Nanobody design against a DUF1987 domain-containing protein

This site on the DUF1987 domain-containing protein from a Bacteroidales bacterium is chemically mixed. Its helices expose leucine, isoleucine and methionine among lysines, aspartates and amides, so a binder must cover nonpolar surface while accommodating polar groups that otherwise face water. Every structure and every effect on binding described here is a computed prediction, not a measurement.

Target sequence: MNNLFVDATSITPRVEFSKHENIFRIEGKSLPEDVKNFYLPLIQWFDQYKLDPNPTTNLFIDLEYFNTSSSKMILIILNKIRDIQKNGYQVLVIWSYPPHDVEIEESGEEFAELLNIPFQFISKS

Starting nanobody: QVQLVESGGGLVQAGGSLRLSCTASGYISDFDVMAWYRQAPGKERELVAAIYSNGITTYADSVKGRFTISRDNTKNTVSLQMDSLKPEDTAVYYCNAATFDDDIIDVIDFWGQGTQVTVSS

A model of the two together, with the target as the first chain:
């Protein structure tokens, strides 16, 4: 399964998905001009990955900011993580947020409640 | 009902060229992405190339510089020009087309039945 690498820009996050290295990271800011085209490859990558996932999948989300359209796409990705768990594999979402940003932290808590999958919350210093 | 039909496969000697074509028919006419995947015997299906509605293209490292993906939105057709073919390119090639479905809040996709490409040494 091919790796997915996307370099960060001022409005789009860095993405690193590698089944072989067991790395699943989205980090930076998410304000893409075309949210569907940016996130479609990420969603399709997980749709393929979930058919034969690693025994443990730790998804690292480290977003300084994301808009409402990105939030919908993040939820779609997190649903793929829930599908992996439902098939008997271990999953963890590692949700990092700026220490003073109540909205980013609360968004992660809302996703965790909605999806009922394990989250670990990390306040960045 | 959406149907994807591939054509253009066949047998070719190493160093040769083939052009694959895939036409989508049905109620969807504006896919967010059209792509080519391939599967060799005993291996997993892999992405070869994709072309997005905004014109951005992506390629597997193993085919960069040799393959070119293009699409004709008026005919709902995606093509893959395959140059400098190698025996390791031998596979069944599948057309894939995908779009966001706002009703289910997810991606839906469709697959062709595949076309065989065989590259002899």
């Amino acid at each position: 399964m091919n790796n997915l690498f996307v370099d960060a820009t001022s409005i789009t996050p860095r993405v690193e998905f590698s089944k072989h290295e067991n790395i699943f990271r989205i980090e930076g800011k998410s304000l893409p001009e075309d949210v569907k085209n940016f996130y479609l490859p990420l969603i399709q990558w997980f749709d393929q990955y979930k058919l034969d996932p690693n025994p443990t999948t730790n998804l690292f989300i480290d977003l300084e900011y994301f808009n409402t359209s990105s939030s919908k796409m993040i939820l779609i990705i997190l649903n793929k993580i829930r599908d992996i768990q439902k098939n008997g594999y271990q999953v963890l979402v590692i949700w990092s947020y700026p220490p003073h940003d109540v909205e980013i932290e609360e968004s992660g808590e809302e996703f965790a409640e909605l999806l009922n999958i394990p989250f670990q919350f990390i306040s960045k210093s | 009902q959406v149907q994807l039909v591939e054509s253009g496969g066949g047998l070719v000697q190493a160093g040769g060229s083939l052009r694959l074509s895939c036409t989508a028919s049905g109620y969807i006419s504006d896919f967010d992405v059209m792509a080519w995947y391939r599967q060799a015997p005993g291996k997993e299906r892999e992405l070869v190339a994709a072309i997005y509605s905004n014109g951005i293209t992506t390629y597997a490292d193993s085919v960069k510089g040799r393959f070119t993906i293009s699409r004709d939105n008026t005919k709902n057709t995606v093509s893959l020009q395959m140059d400098s073919l190698k025996p390791e390119d031998t596979a069944v090639y599948y057309c894939n087309a995908a779009t966001f479905d706002d009703d289910i809040i997810d991606v839906i996709d469709f697959w062709g039945q595949g076309t065989q490409v065989t590259v002899s040494s």

Residues are numbered sequentially along each chain, not by an antibody scheme. All replacements are in the binder, and target residues are labelled as such. Each variant is built on and compared with the reference, the best design so far.

1. D109->N changes a CDR3 aspartate that has no lasting contact with the target. Predicted binding gets far better, and the variant becomes the reference. N109 hydrogen-bonds to target Q44 and D47. The likely reason is that an amide can donate a hydrogen bond to target D47, whereas a carboxylate repels it.

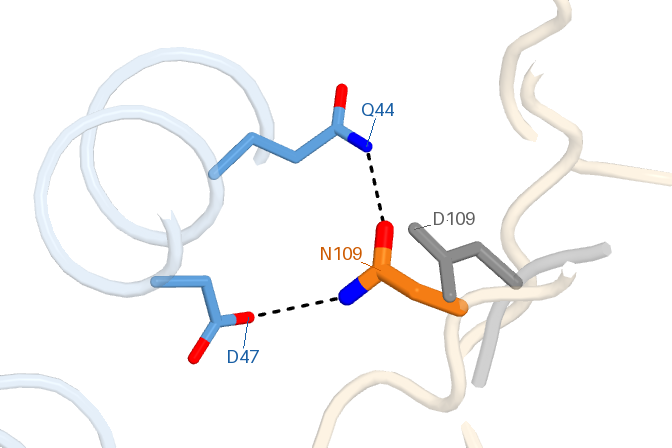
D109->N beside target Q44 and D47, with the old side chain gray, the new one orange and target residues blue. Only one of the repeated predictions is pictured each time, with dashes for its possible hydrogen bonds; some don't hold up in repeat predictions, and the text doesn't count them.

2. T58->N alters a CDR2 residue with no persistent contact, and A98->G removes a CDR3 methyl group at a position grazing target Q44. Together they improve predicted binding, and both are kept. Neither new residue holds a contact, but binder Y52 gains a hydrogen bond to target Q44 as binder N96 loses one, and framework contacts rearrange. Extra room near target Q44 may help, though neither replacement is tested alone.

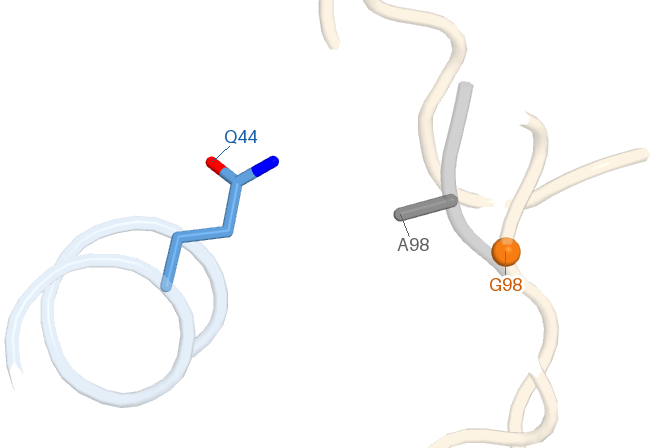
A98->G beside target Q44.

3. A50->Y and S53->Q in CDR2 accompany F100->W in CDR3. A50 skims target Q44, S53 hydrogen-bonds to target N37, and F100 nestles among target K36, L40, I43, M73 and I76. Versus the reference, this variant is predicted to bind far worse and is dropped. It has no reliable placement on the target. All three side chains grow, so crowding is plausible, but its source is unresolved.

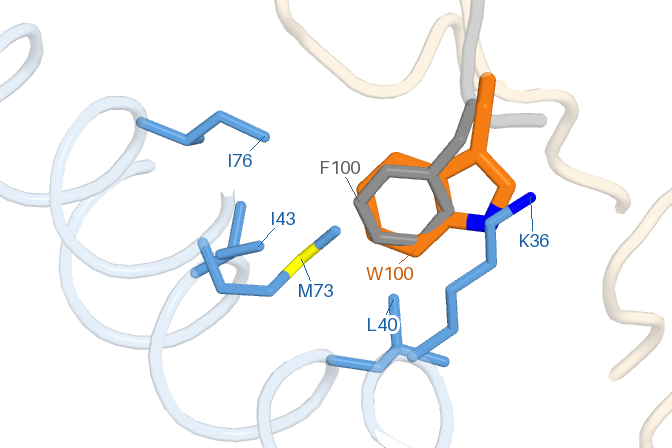
F100->W with target K36, L40, I43, M73 and I76.

4. D32->S in CDR1 joins S53->D and N54->H in CDR2. D32 forms a salt bridge with target K36, while S53 and N54 both contact target N37. The modelled interface is plausibly as stable as before, and the reference stands. S32 only brushes target K36 and L40, as H54 does target D34 and N37, and D53 makes a backbone hydrogen bond with target N37. A salt bridge gained between binder E44 and target K19 may offset the lost one.

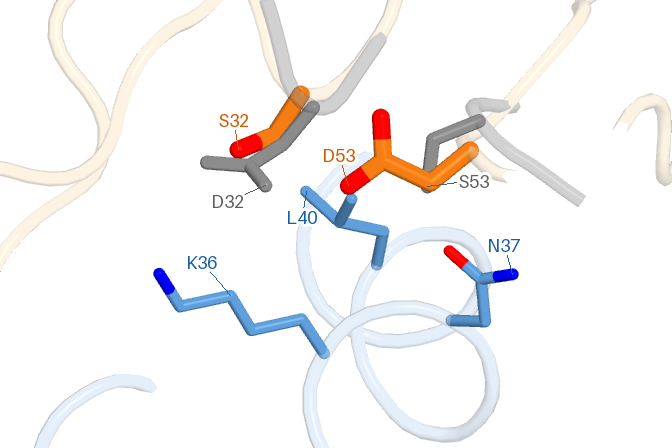
D32->S and S53->D with target K36, N37 and L40.

5. Y59->H replaces a CDR2 tyrosine in faint contact with target N2. Predicted binding stays about where it was, and the replacement is not kept. H59 has no regular partner on the target, which suggests that the tyrosine's contact contributes little.

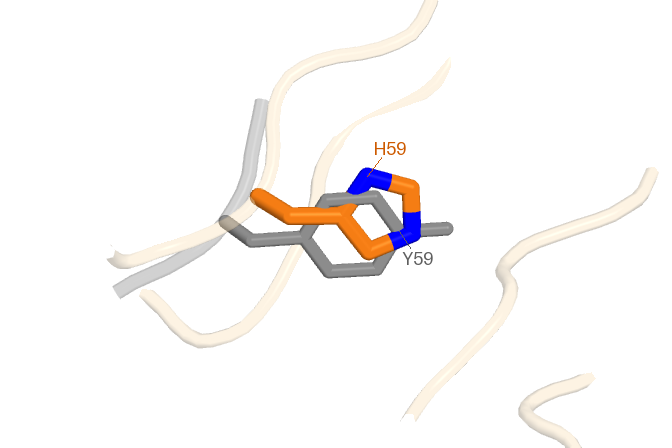
Y59->H, with no target residue near enough to draw.

6. Y59->I puts a branched aliphatic side chain in place of the same tyrosine near target N2. In this binder it has essentially no effect on predicted binding, so Y59 stays. I59 also makes no sustained contact, and the position seems too peripheral for its ring to matter.

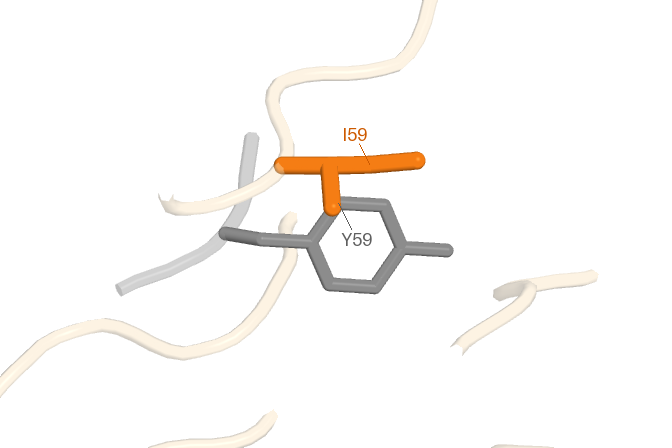
Y59->I, with no target residue within drawing range.

7. I105->P changes a CDR3 residue resting against target L75. The variant is expected to bind about as well as the reference, which is retained. P105 still lies against target L75 and adds a backbone hydrogen bond with target N79. Proline apparently supplies enough nonpolar surface, and the loop seems to accept its restricted backbone.

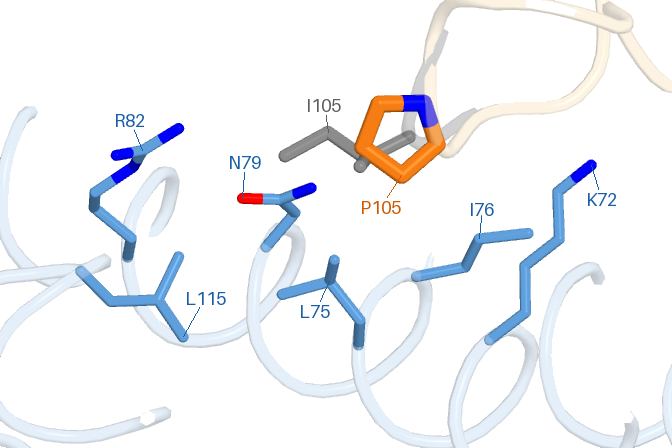
I105->P with nearby target residues including L75, I76 and N79.

8. Y52->S and S53->T come with F100->W. In CDR2, Y52 covers target L40, P41 and Q44 and hydrogen-bonds to that glutamine, while S53 bonds to target N37. F100 occupies the patch around target I43 and M73. The computed interface is plausibly far less stable, and the variant is discarded. No dependable arrangement emerges. Losing one ring and enlarging another could each spoil the packing.

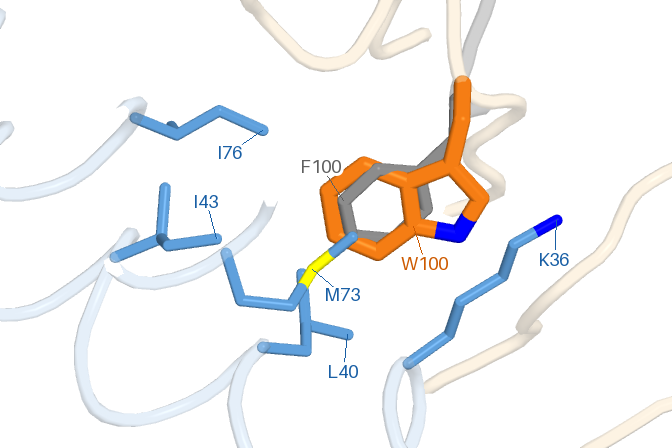
F100->W among target K36, L40, I43, M73 and I76.

9. V33->G, I56->R and I105->L span all three CDRs. V33 leans on target L40, I56 has no stable contact, and I105 meets target L75. Predicted binding gets better, and all three enter the reference. L105 reaches target K72, L75 and I76, while G33 and R56 only graze target L40 and N37, respectively. Among other shifts, binder V107 gains contact with target L40, and binder N96 replaces Y52 in bonding to target Q44. Broader CDR3 packing may explain the gain, but no replacement is isolated.

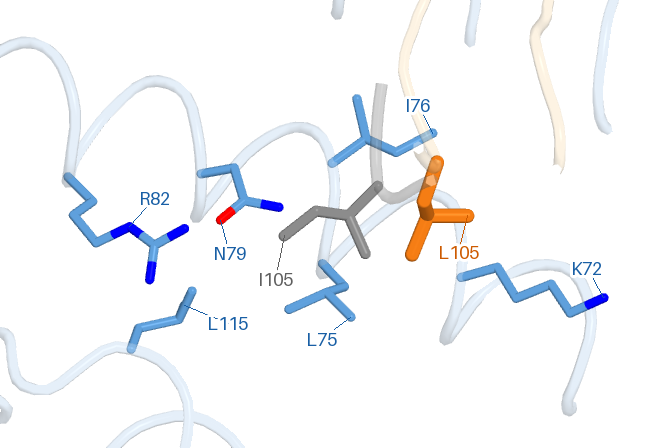
I105->L with nearby target residues including K72, L75 and I76.

10. G33->S and S53->G are combined with D106->V in CDR3. G33 skims target L40, S53 hydrogen-bonds to target N37, and D106 forms a salt bridge with target K80 while close to the like-charged target D47. The set greatly impairs predicted binding and is not kept. S33 contacts target L40 and bonds to target Q44, but G53 only brushes target N37 and V106 holds no contact. The lost salt bridge and hydrogen bond may outweigh both the new contacts and any relief of repulsion.

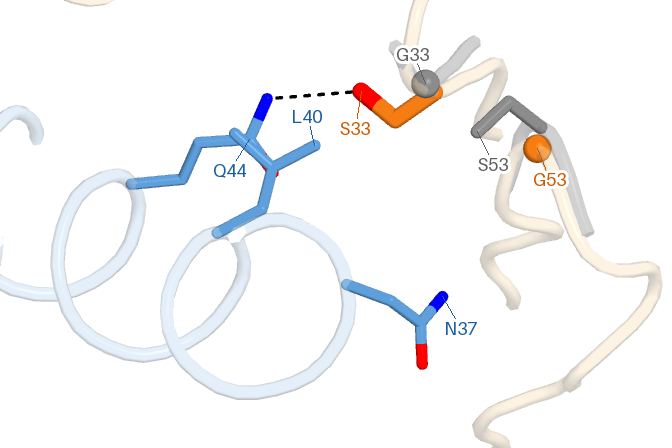
G33->S and S53->G with target N37, L40 and Q44.

11. G98->T adds a branched side chain where glycine lightly meets target Q44. Versus the reference, the variant is predicted to bind worse, so G98 stays. T98 makes only glancing contact with target L40 and Q44. Binder N96 and N109 lose their hydrogen bonds to target Q44, although binder Y52 gains one, and binder V107 leaves target L40. The added bulk probably disturbs its neighbours.

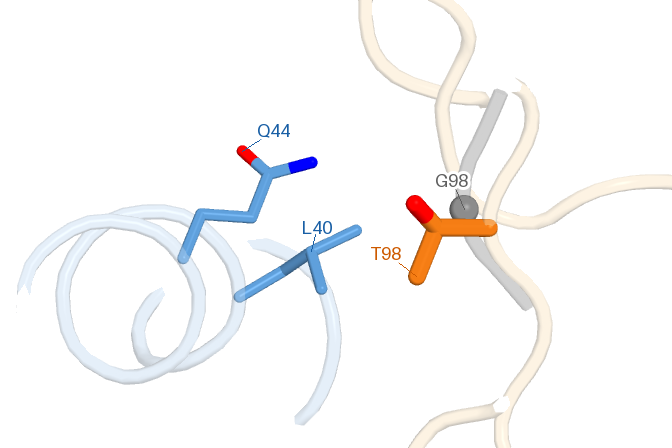
G98->T beside target L40 and Q44.

12. F100->S and V107->F move an aromatic ring along CDR3. Both original residues lie against target L40 and I43, and F100 also reaches target K36, M73 and I76. The modelled interface is plausibly much less stable, and the reference is unchanged. The binder cannot be placed with confidence. Serine likely leaves the nonpolar patch uncovered, though the new ring may do harm of its own.

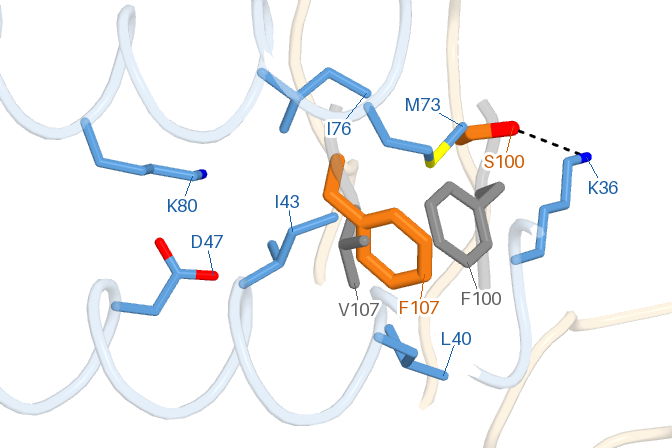
F100->S and V107->F with target residues including L40, I43, M73 and I76.

13. Y52->R, F100->L and V107->Q replace residues that converge on target L40, with Y52 also on target P41 and the other two on target I43. Predicted binding gets far worse, and none is kept. The binder shifts and loses framework contacts with target K19 and Q48. R52 meets target N37 and P41, L100 keeps target K36, L40 and I43 but not M73 or I76, and Q107 makes only marginal contacts. Poorer nonpolar coverage is a likely cause.

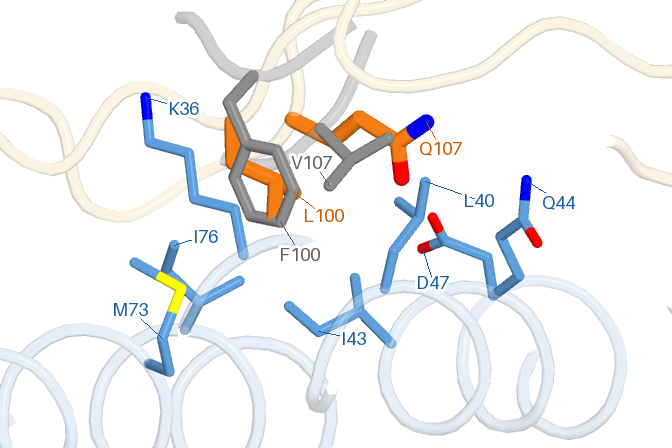
F100->L and V107->Q with target residues including K36, L40, I43, M73 and I76.

14. V107->F, now alone, enlarges the valine that sits on target L40 and I43. In this binder it severely impairs predicted binding, so valine is retained. F107 touches the same residues, but binder L105 loses target I76, and binder N96 cedes its bond with target Q44 to binder Y52. The ring seems too large for this space, which could suffice to explain variant 12.

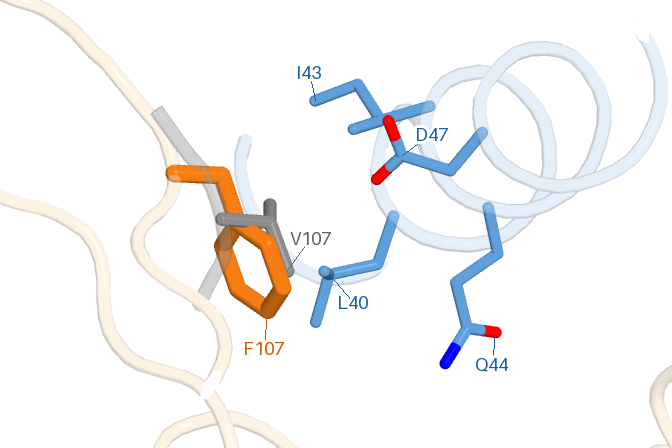
V107->F with target L40, I43, Q44 and D47.

15. Y52->S and N54->S accompany F100->W. Y52 covers target L40 and P41, N54 rests on target N37, and F100 spans the patch from target K36 to I76. The variant is expected to bind far worse than the reference and is set aside. There is no trustworthy complex from which to read contacts. Tryptophan is the common feature with variants 3 and 8, making it a suspect, though it never appears alone.

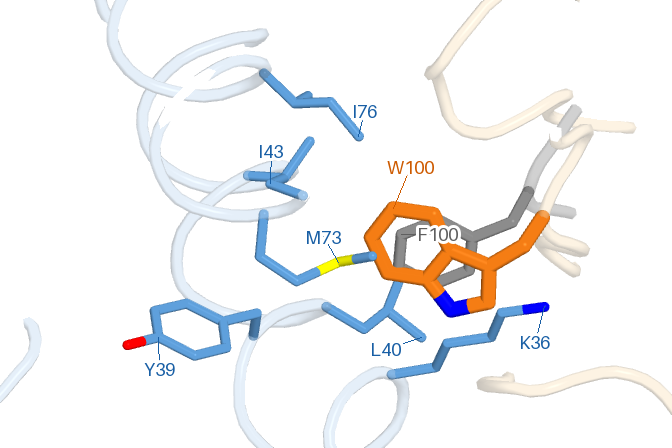
F100->W with target K36, Y39, L40, I43, M73 and I76.

16. G33->N, Y52->W and N54->H enlarge residues in CDR1 and CDR2. G33 grazes target L40, Y52 lies over target L40 and P41, and N54 meets target N37. The computed interface is plausibly far less stable, and the reference holds. No well-defined binding mode is found. Crowding near target L40 is possible, but there are no contacts to confirm it.

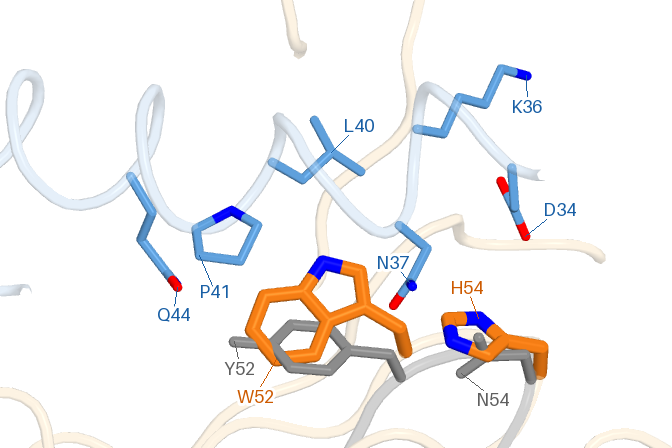
Y52->W and N54->H with target residues including N37, L40 and P41.

17. R56->L and G98->D change residues in light contact with target N37 and Q44, respectively. Predicted binding gets far worse, and neither is kept. L56 holds no contact. D98 presses against target Q44 and hydrogen-bonds to it, while binder N96 and N109 lose their bonds to that glutamine. This echoes variant 11 and suggests that a side chain here displaces better interactions, although R56->L may contribute.

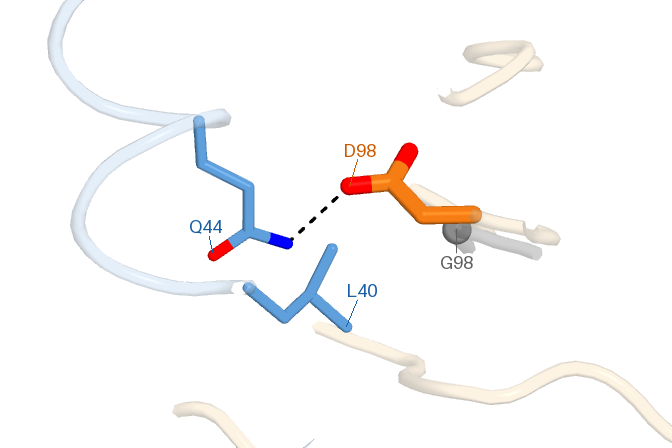
G98->D beside target L40 and Q44.

The best design overall is variant 9, which carries V33->G, I56->R, T58->N, A98->G, I105->L and D109->N. It is predicted to bind far better than the starting nanobody, and its interface is modelled with confidence.

Final sequence: QVQLVESGGGLVQAGGSLRLSCTASGYISDFDGMAWYRQAPGKERELVAAIYSNGRTNYADSVKGRFTISRDNTKNTVSLQMDSLKPEDTAVYYCNAGTFDDDILDVINFWGQGTQVTVSS

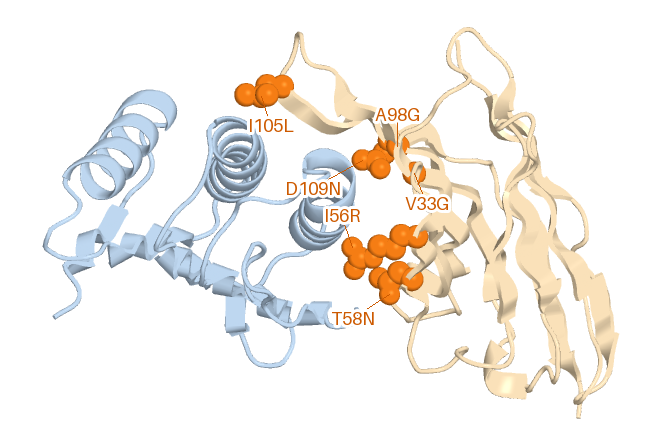
The final complex, with the target pale blue, the binder pale orange and side chains that differ from the start as orange spheres.

The predictions favor a binder whose CDR3 fits closely over the target's nonpolar surface. Binder F100 covers the patch around target L40, I43, M73 and I76, a compact V107 also sits on target L40 and I43, and a nonpolar residue at binder position 105 meets target L75. In CDR2, Y52 covers target L40 and P41. Phenylalanine at binder position 107 is disfavored on its own. Every variant that changes binder F100 or Y52 also fares far worse, although always alongside other replacements.

Around that core, the predictions favor matched polar groups. The clearest gain comes from a neutral amide in place of an acid at binder position 109, facing target Q44 and D47. Glycine at binder position 98 appears to leave room for the hydrogen bonds to target Q44, so larger residues there are best avoided. On less direct evidence, binder D106 should stay paired with target K80, and a small polar residue at binder position 53 with target N37. Binder position 59 tolerates change, whereas added bulk near target L40 and Q44 is repeatedly disfavored.